A histidine in the middle of a strand marks this site on a Streptomyces recombinase family protein. A 93-residue minibinder lays a strand of its own alongside it and brings helices against the surrounding surface. All structures and effects here are computed, and none rests on a binding measurement.

Target sequence: MNDVRVAAIASLTPLEELDSDPFLVDTRAQHAVCARWAVERGYVLARELHCYGVRPDHDALWADVESGEVDVFVAANERVLARALTSVPEFRAECARRGVRVETAGGPLPLYDSAAKAAVHRRLSMPTAGYDGT

Starting binder sequence: MSREELRRRFREYLERLVENGEITPEEAEDFMAYLEEFMENYKKMRHEYPEKLLEKFDPEERELVEDFKEVFGENGANFAIELLLKVQLFRRR

Folding the sequences together gives this model.
Amino acid sequence: MNDVRVAAIASLTPLEELDSDPFLVDTRAQHAVCARWAVERGYVLARELHCYGVRPDHDALWADVESGEVDVFVAANERVLARALTSVPEFRAECARRGVRVETAGGPLPLYDSAAKAAVHRRLSMPTAGYDGT
Amino acid sequence: MSREELRRRFREYLERLVENGEITPEEAEDFMAYLEEFMENYKKMRHEYPEKLLEKFDPEERELVEDFKEVFGENGANFAIELLLKVQLFRRR
């Protein structure tokens, strides 16, 4: 009996969108939420994906599915999928066609996991050229 | 080129940013640690970013993307894009 193999999808909020959509996407925090989701189900976290603006027809998404290395895609929430992919509906349809599952973990997503990342978020909360200069 | 040479080139880039006051030494160490994590885990860590994001980089940064591509292929080029975007988020200018 083979373990269920999971690819965790993480993404980033582009810099130019942080002011209008202040969703700071820490990829380690997103993968950690997905890893916990997988562990709770006895699944194996086989891949940690970092995706932004990827088309659903991009071959790199499907290579591991075709080889049997990935059975399930999981993202922390639907917002992550929307950042990772140019079209979530097309991605879901392609997953359904191939028989690969798409899930969201649905739990709280911590915005910070280190001082460096908290400092980045603090600097970007003041939308001026050069930020606060320090 | 070798992985050691890639480390050296990226470190030199970060050191110039520290000298210019654009990032702190602690931030530079964090970026080097992230590079080391990728080098240890590149088969599991996969990166997909549109090529148009290269428009956000200066010539030195674009050259680094090519250096990563030489050592780690397309996954390396994409990792470099992510890494440099994170550096840009920290830079003070």
């Amino acid at each position: 009996m083979n373990d269920v193999r999971v690819a965790a999808i993480a993404s980033l909020t582009p810099l130019e969108e942080l002011d209008s959509d202040p969703f700071l996407v820490d990829t380690r925090a997103q993968h950690a939420v997905c890893a916990r989701w997988a562990v709770e189900r006895g699944y194996v976290l086989a891949r940690e994906l970092h995706c932004y603006g990827v088309r659903p027809d991009h071959d790199a998404l499907w290579a591991d599915v075709e080889s049997g290395e990935v059975d399930v895609f999981v993202a922390a929430n639907e917002r992550v999928l929307a950042r990772a992919l140019t079209s979530v509906p097309e991605f879901r349809a392609e997953c359904a066609r191939r028989g690969v599952r798409v899930e969201t973990a649905g739990g709280p997503l911590p915005l910070y996991d280190s001082a460096a990342k908290a400092a980045v978020h603090r600097r970007l909360s003041m939308p001026t050229a050069g930020y606060d200069g320090t | 080129m070798s992985r050691e040479e890639l480390r050296r080139r990226f470190r030199e880039y970060l050191e110039r940013l520290v000298e210019n006051g654009e990032i702190t030494p602690e931030e530079a160490e964090d970026f080097m640690a992230y590079l080391e994590e990728f080098m240890e885990n590149y088969k599991k860590m996969r990166h997909e970013y549109p090529e148009k994001l290269l428009e956000k980089f200066d010539p030195e940064e674009r050259e680094l993307v090519e250096d990563f591509k030489e050592v780690f292929g397309e996954n390396g080029a994409n990792f470099a894009i992510e890494l440099l975007l994170k550096v840009q988020l920290f830079r003070r200018r």

The histidine is the target's H50. Binder residues K44, R46 and E48 form backbone hydrogen bonds with the target's E48, H50 and Y52, while the binder's H47, Y49 and E82 gather around H50. Farther out, binder E37 and K56 make salt bridges with target R28 and E16. Each candidate carries one binder mutation and is compared with the parent sequence, the best design up to that point.

K86W lowers predicted affinity. The binder's lysine, on helix 5, only grazes the target's L12 and T27, and with tryptophan there the complex cannot be modelled with confidence. A rigid double ring may be hard to accommodate, but no reliable contacts are available to show it.

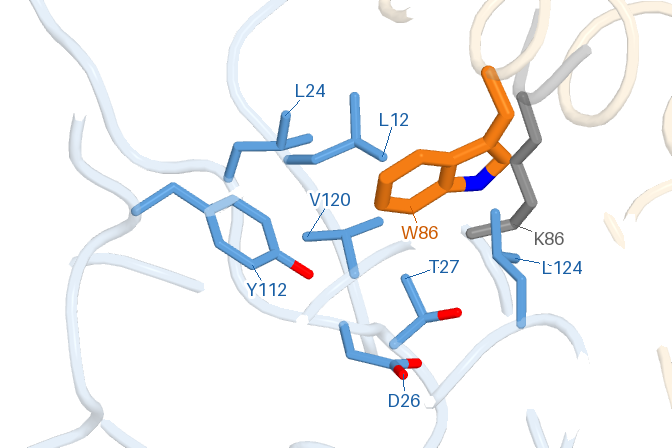
K86W near target L12, T27, V120 and L124, with the old side chain in gray, the new one in orange and target residues in blue. Only one of the repeated predictions is pictured each time, with dashes for its possible hydrogen bonds; the text follows the consensus of the predictions, so the two can differ.

With F90Y, predicted affinity decreases. Binder F90 rests against the target's V120, and the tyrosine version has no dependable placement. Its added hydroxyl may be unwelcome beside a nonpolar partner.

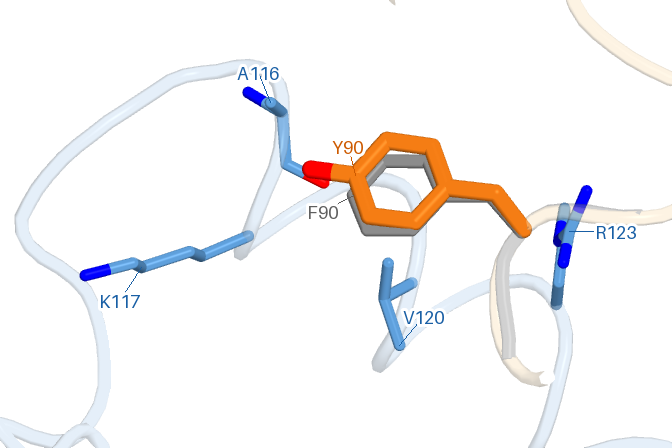
F90Y laid onto the earlier design's pose, with target A116, K117, V120 and R123.

K86L is predicted to impair binding. Leucine might seem a natural neighbour for the target's L12, but the lysine's faint contacts again give way to an uncertain pose. Simply making this position hydrophobic is evidently not enough.

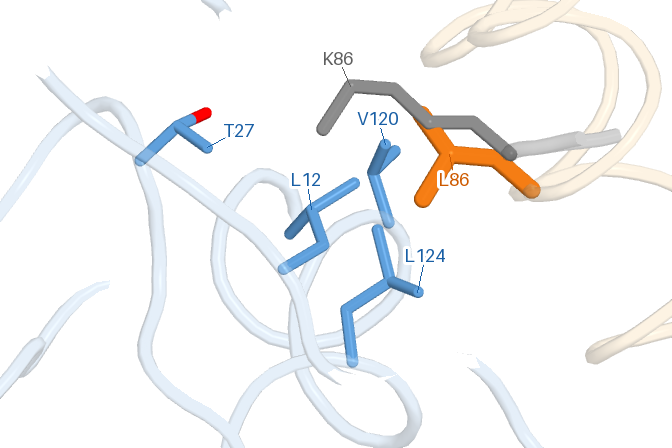
K86L with target L12, T27, V120 and L124.

For L53I, predicted affinity is lower. Binder L53, on helix 3, lies against the target's Y52, whereas the isoleucine variant cannot be placed reliably. Isoleucine branches right beside the backbone, which may suit this helical position less well. The starting design remains the parent sequence.

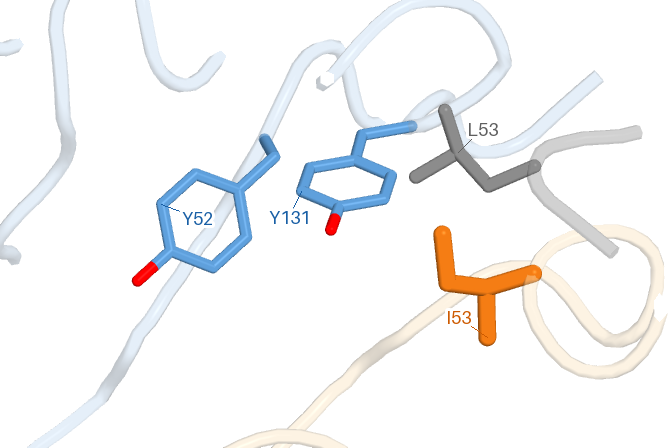
L53I with target Y52 and Y131.

L84F brings a large predicted gain. Neither leucine nor phenylalanine at this helix 5 position keeps a consistent contact with the target, so the interface does not explain the result. The larger ring may fill out the binder's own packing and steady the parts that do touch. L84F enters the parent sequence.

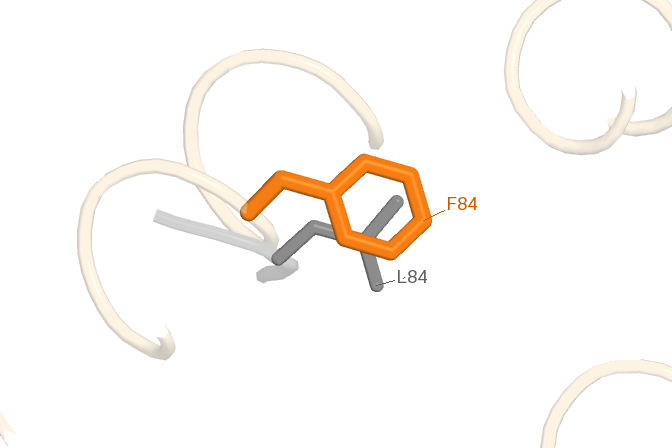
L84F, with no target residue close enough to be drawn.

With A33M, predicted affinity falls sharply. The small alanine on binder helix 2 sits against the target's T128, but methionine holds no lasting contact, and binder R46 also loses its packing against target R47. The long nonpolar chain may unsettle how the helix sits.

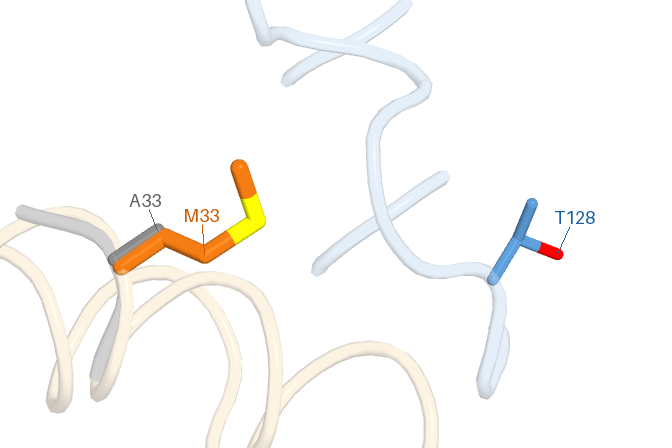
A33M with target T128.

L53I, now on the parent sequence containing F84, produces a large predicted loss. Once more, the leucine's contact with target Y52 is exchanged for a complex with no trustworthy pose. The same direction on two backgrounds strengthens the case against isoleucine here.

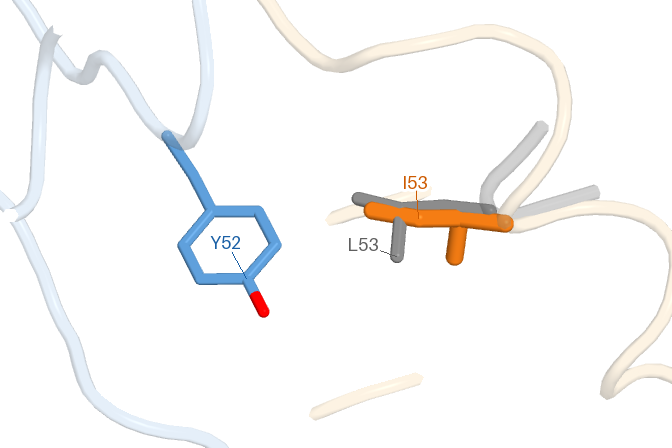
L53I with target Y52.

E48Y raises predicted affinity. This binder strand residue keeps its backbone hydrogen bonds to the target's H50 and Y52 and its packing on C51 and V54. Glutamate hydrogen-bonds to target H58; tyrosine instead packs against it, reaches L49, A60 and L61 as well, and hydrogen-bonds to the backbone of A60. The patch is mostly nonpolar, so a ring with a polar tip plausibly suits it better than a charged group. E48Y is carried forward.

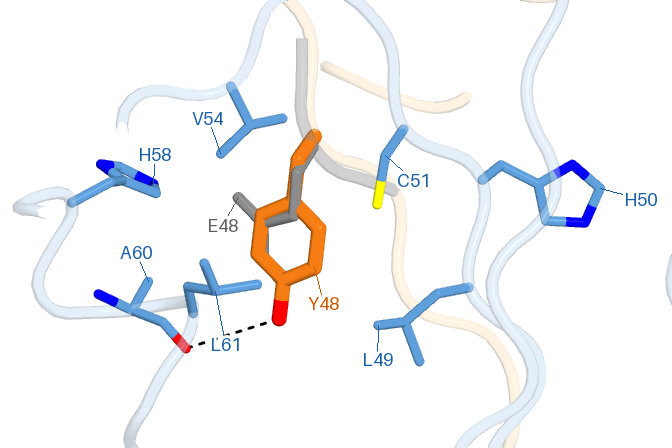
E48Y with target L49, H50, C51, V54, H58, A60 and L61.

Y48V is predicted to impair binding severely. Valine preserves the strand pairing and still touches the target's C51, V54, H58, A60 and L61, but it gives up L49 and the hydrogen bond to A60. Touching much the same residues is apparently no substitute for the tyrosine's broad face and hydroxyl, though this swap cannot separate the two. Y48 stays.

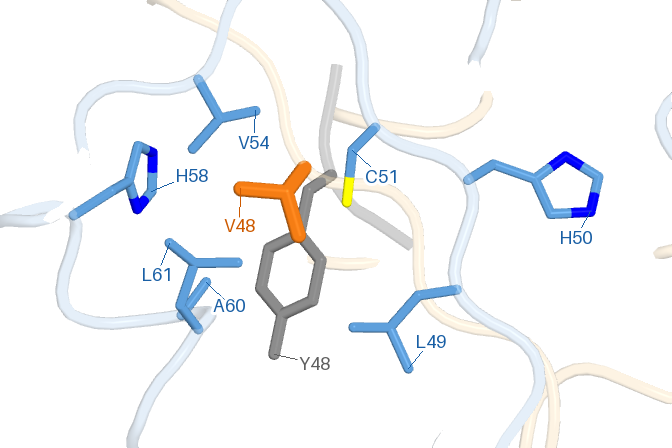
Y48V with target L49, H50, C51, V54, H58, A60 and L61.

With H47F, predicted affinity is higher. Both rings pack against the target's H50, and two other contacts disappear: binder F31 with target M126, and binder Y49 with H50. The contacts alone do not account for the gain, although phenylalanine may offer a better nonpolar cover for the histidine and generally favors strands. The parent sequence now carries L84F+E48Y+H47F.

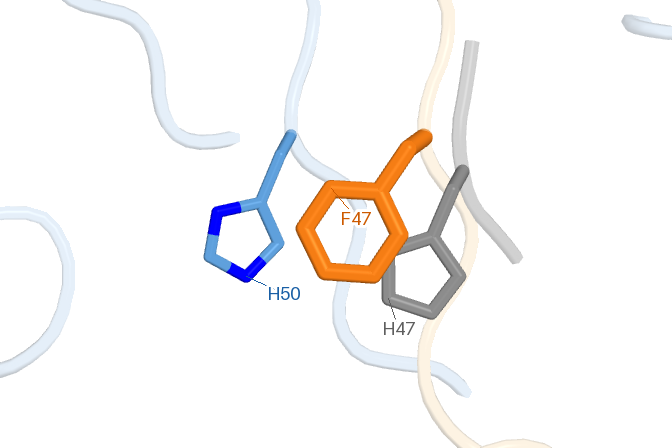
H47F with target H50.

E82I causes a steep decrease in predicted affinity. From helix 5, the binder's glutamate packs against target L12 and H50 and hydrogen-bonds to H50. Isoleucine cannot make that bond and touches Y52 instead; the binder shifts, and its K44 loses contact with target A46. The glutamate probably helps fix the binder's orientation, and it is retained.

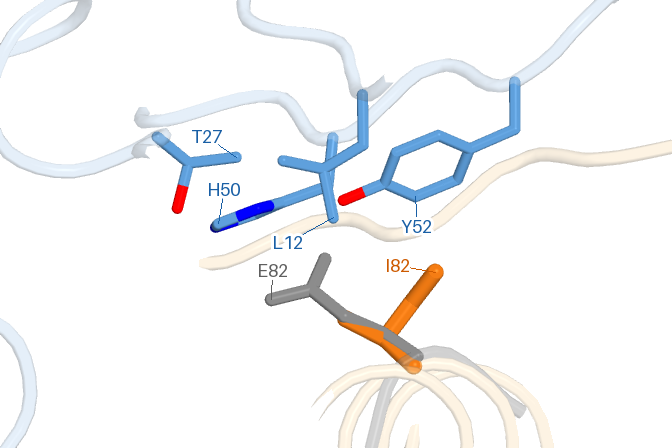
E82I with target L12, T27, H50 and Y52.

K44R leaves predicted affinity about the same. At the end of binder helix 2, lysine lies against the target's L45, A46 and E48. Arginine loses that packing but keeps the backbone hydrogen bond to E48, suggesting that the main chain matters more here. The parent sequence keeps its lysine.

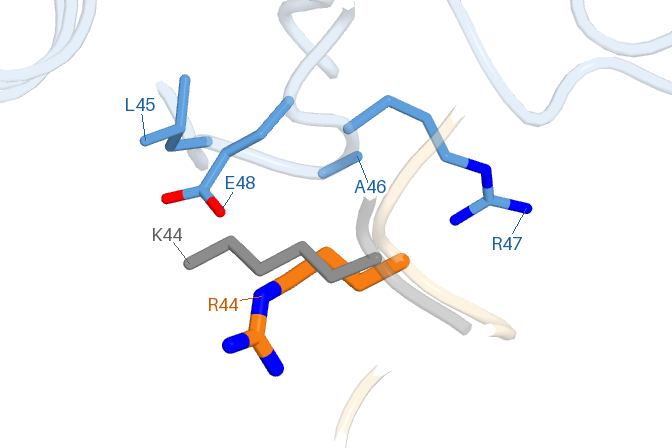
K44R with target L45, A46, R47 and E48.

For K86I, predicted affinity is essentially unchanged. In this parent sequence the lysine has no persistent target contact, and isoleucine merely brushes target L12. It is tolerated where tryptophan and leucine were not, but the background differs, so side-chain shape may not be the reason. The mutation is not kept.

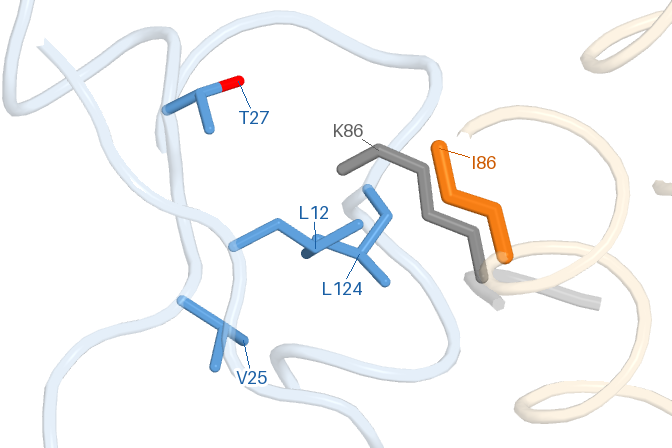
K86I with target L12, V25, T27 and L124.

L53F makes no appreciable difference to predicted affinity. The leucine now only skims the target's Y52, while phenylalanine packs against both Y52 and P14. Added contact does not guarantee a gain, and L53 stays. Tolerance of this larger ring fits the idea that isoleucine's difficulty is its branching rather than its bulk.

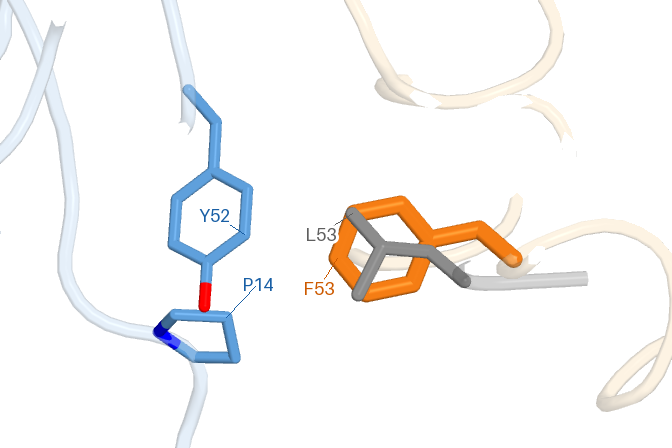
L53F with target P14 and Y52.

With A33E, predicted affinity holds roughly level. Alanine here meets the target's P127, whereas glutamate makes only glancing contact with T128. Size alone therefore seems not to explain the methionine result; a charged chain may turn toward solvent more readily, though the parent sequence has also changed. Alanine is retained.

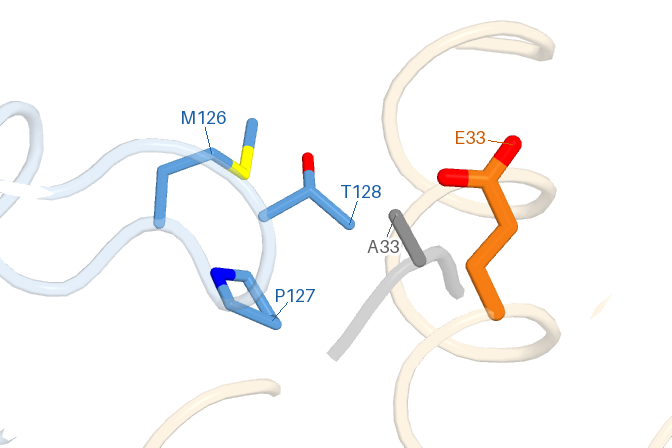
A33E with target M126, P127 and T128.

F31L yields neither a predicted gain nor a loss. The binder's pose moves, but neither side chain at this helix 2 position stays in touch with the target. The ring seems dispensable in this background, and the parent sequence is left as it is.

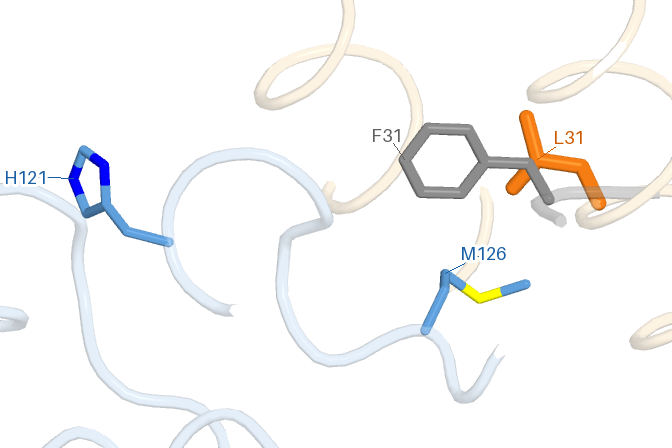
F31L with target H121 and M126.

K44Y has little effect on predicted affinity. Tyrosine keeps the packing on target A46 and E48 and trades L45 for R47. Lysine, arginine and tyrosine all make the same backbone hydrogen bond to E48, which probably explains why they fare alike. K44 stays.

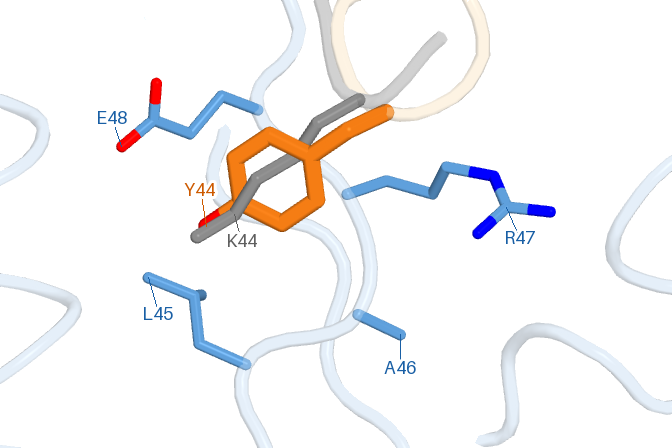
K44Y with target L45, A46, R47 and E48.

M45I lowers predicted affinity. Methionine and isoleucine at this binder strand position both make only marginal contact with the target's E48 and H50, so the contacts leave the loss unexplained. The mutation is dropped.

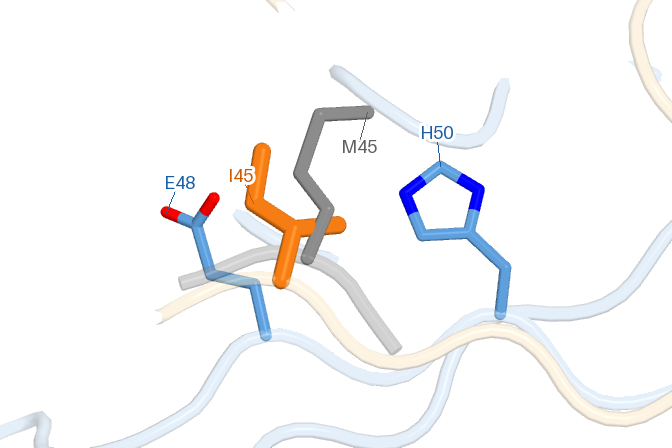
M45I with target E48 and H50.

The best design overall is L84F+E48Y+H47F, with a confidently modelled interface and a predicted affinity far higher than that of the starting binder.

Final binder sequence: MSREELRRRFREYLERLVENGEITPEEAEDFMAYLEEFMENYKKMRFYYPEKLLEKFDPEERELVEDFKEVFGENGANFAIELFLKVQLFRRR

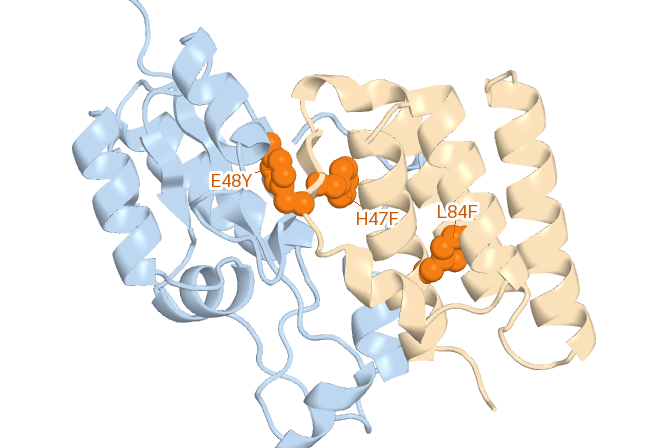
The whole final complex, with the target in pale blue, the binder in pale orange and side chains that differ from the start as orange spheres.

For this target, the predictions favor a binder that pairs its backbone with the target's E48, H50 and Y52 through positions 44, 46 and 48. On that strand, they favor tyrosine at 48 to cover the patch around target L49, C51, V54, A60 and L61 and hydrogen-bond to the A60 backbone, and phenylalanine at 47 against target H50. Glutamate at 82 supplies a hydrogen bond to the same histidine. Phenylalanine at 84 gives the one large predicted gain, despite having no regular contact with the target.

Around this centre, binder Y49 and P50 lie against target Y52, and binder L89 against target L15. Binder E37, R46 and K56 form salt bridges with target R28, D64 and E16, although none of these supporting positions is tested by mutation. Position 44 accepts several long side chains, 53 takes leucine or phenylalanine, and 33 takes alanine or glutamate.

The predictions argue most strongly against valine at 48, isoleucine at 82 or 53, and methionine at 33. They also disfavor isoleucine at 45 and, on the starting background, tyrosine at 90 and tryptophan or leucine at 86. Extra hydrophobic surface at the rim brings no predicted benefit in these candidates; the side chains worth improving lie on the paired strand and, apparently, within the binder's own fold.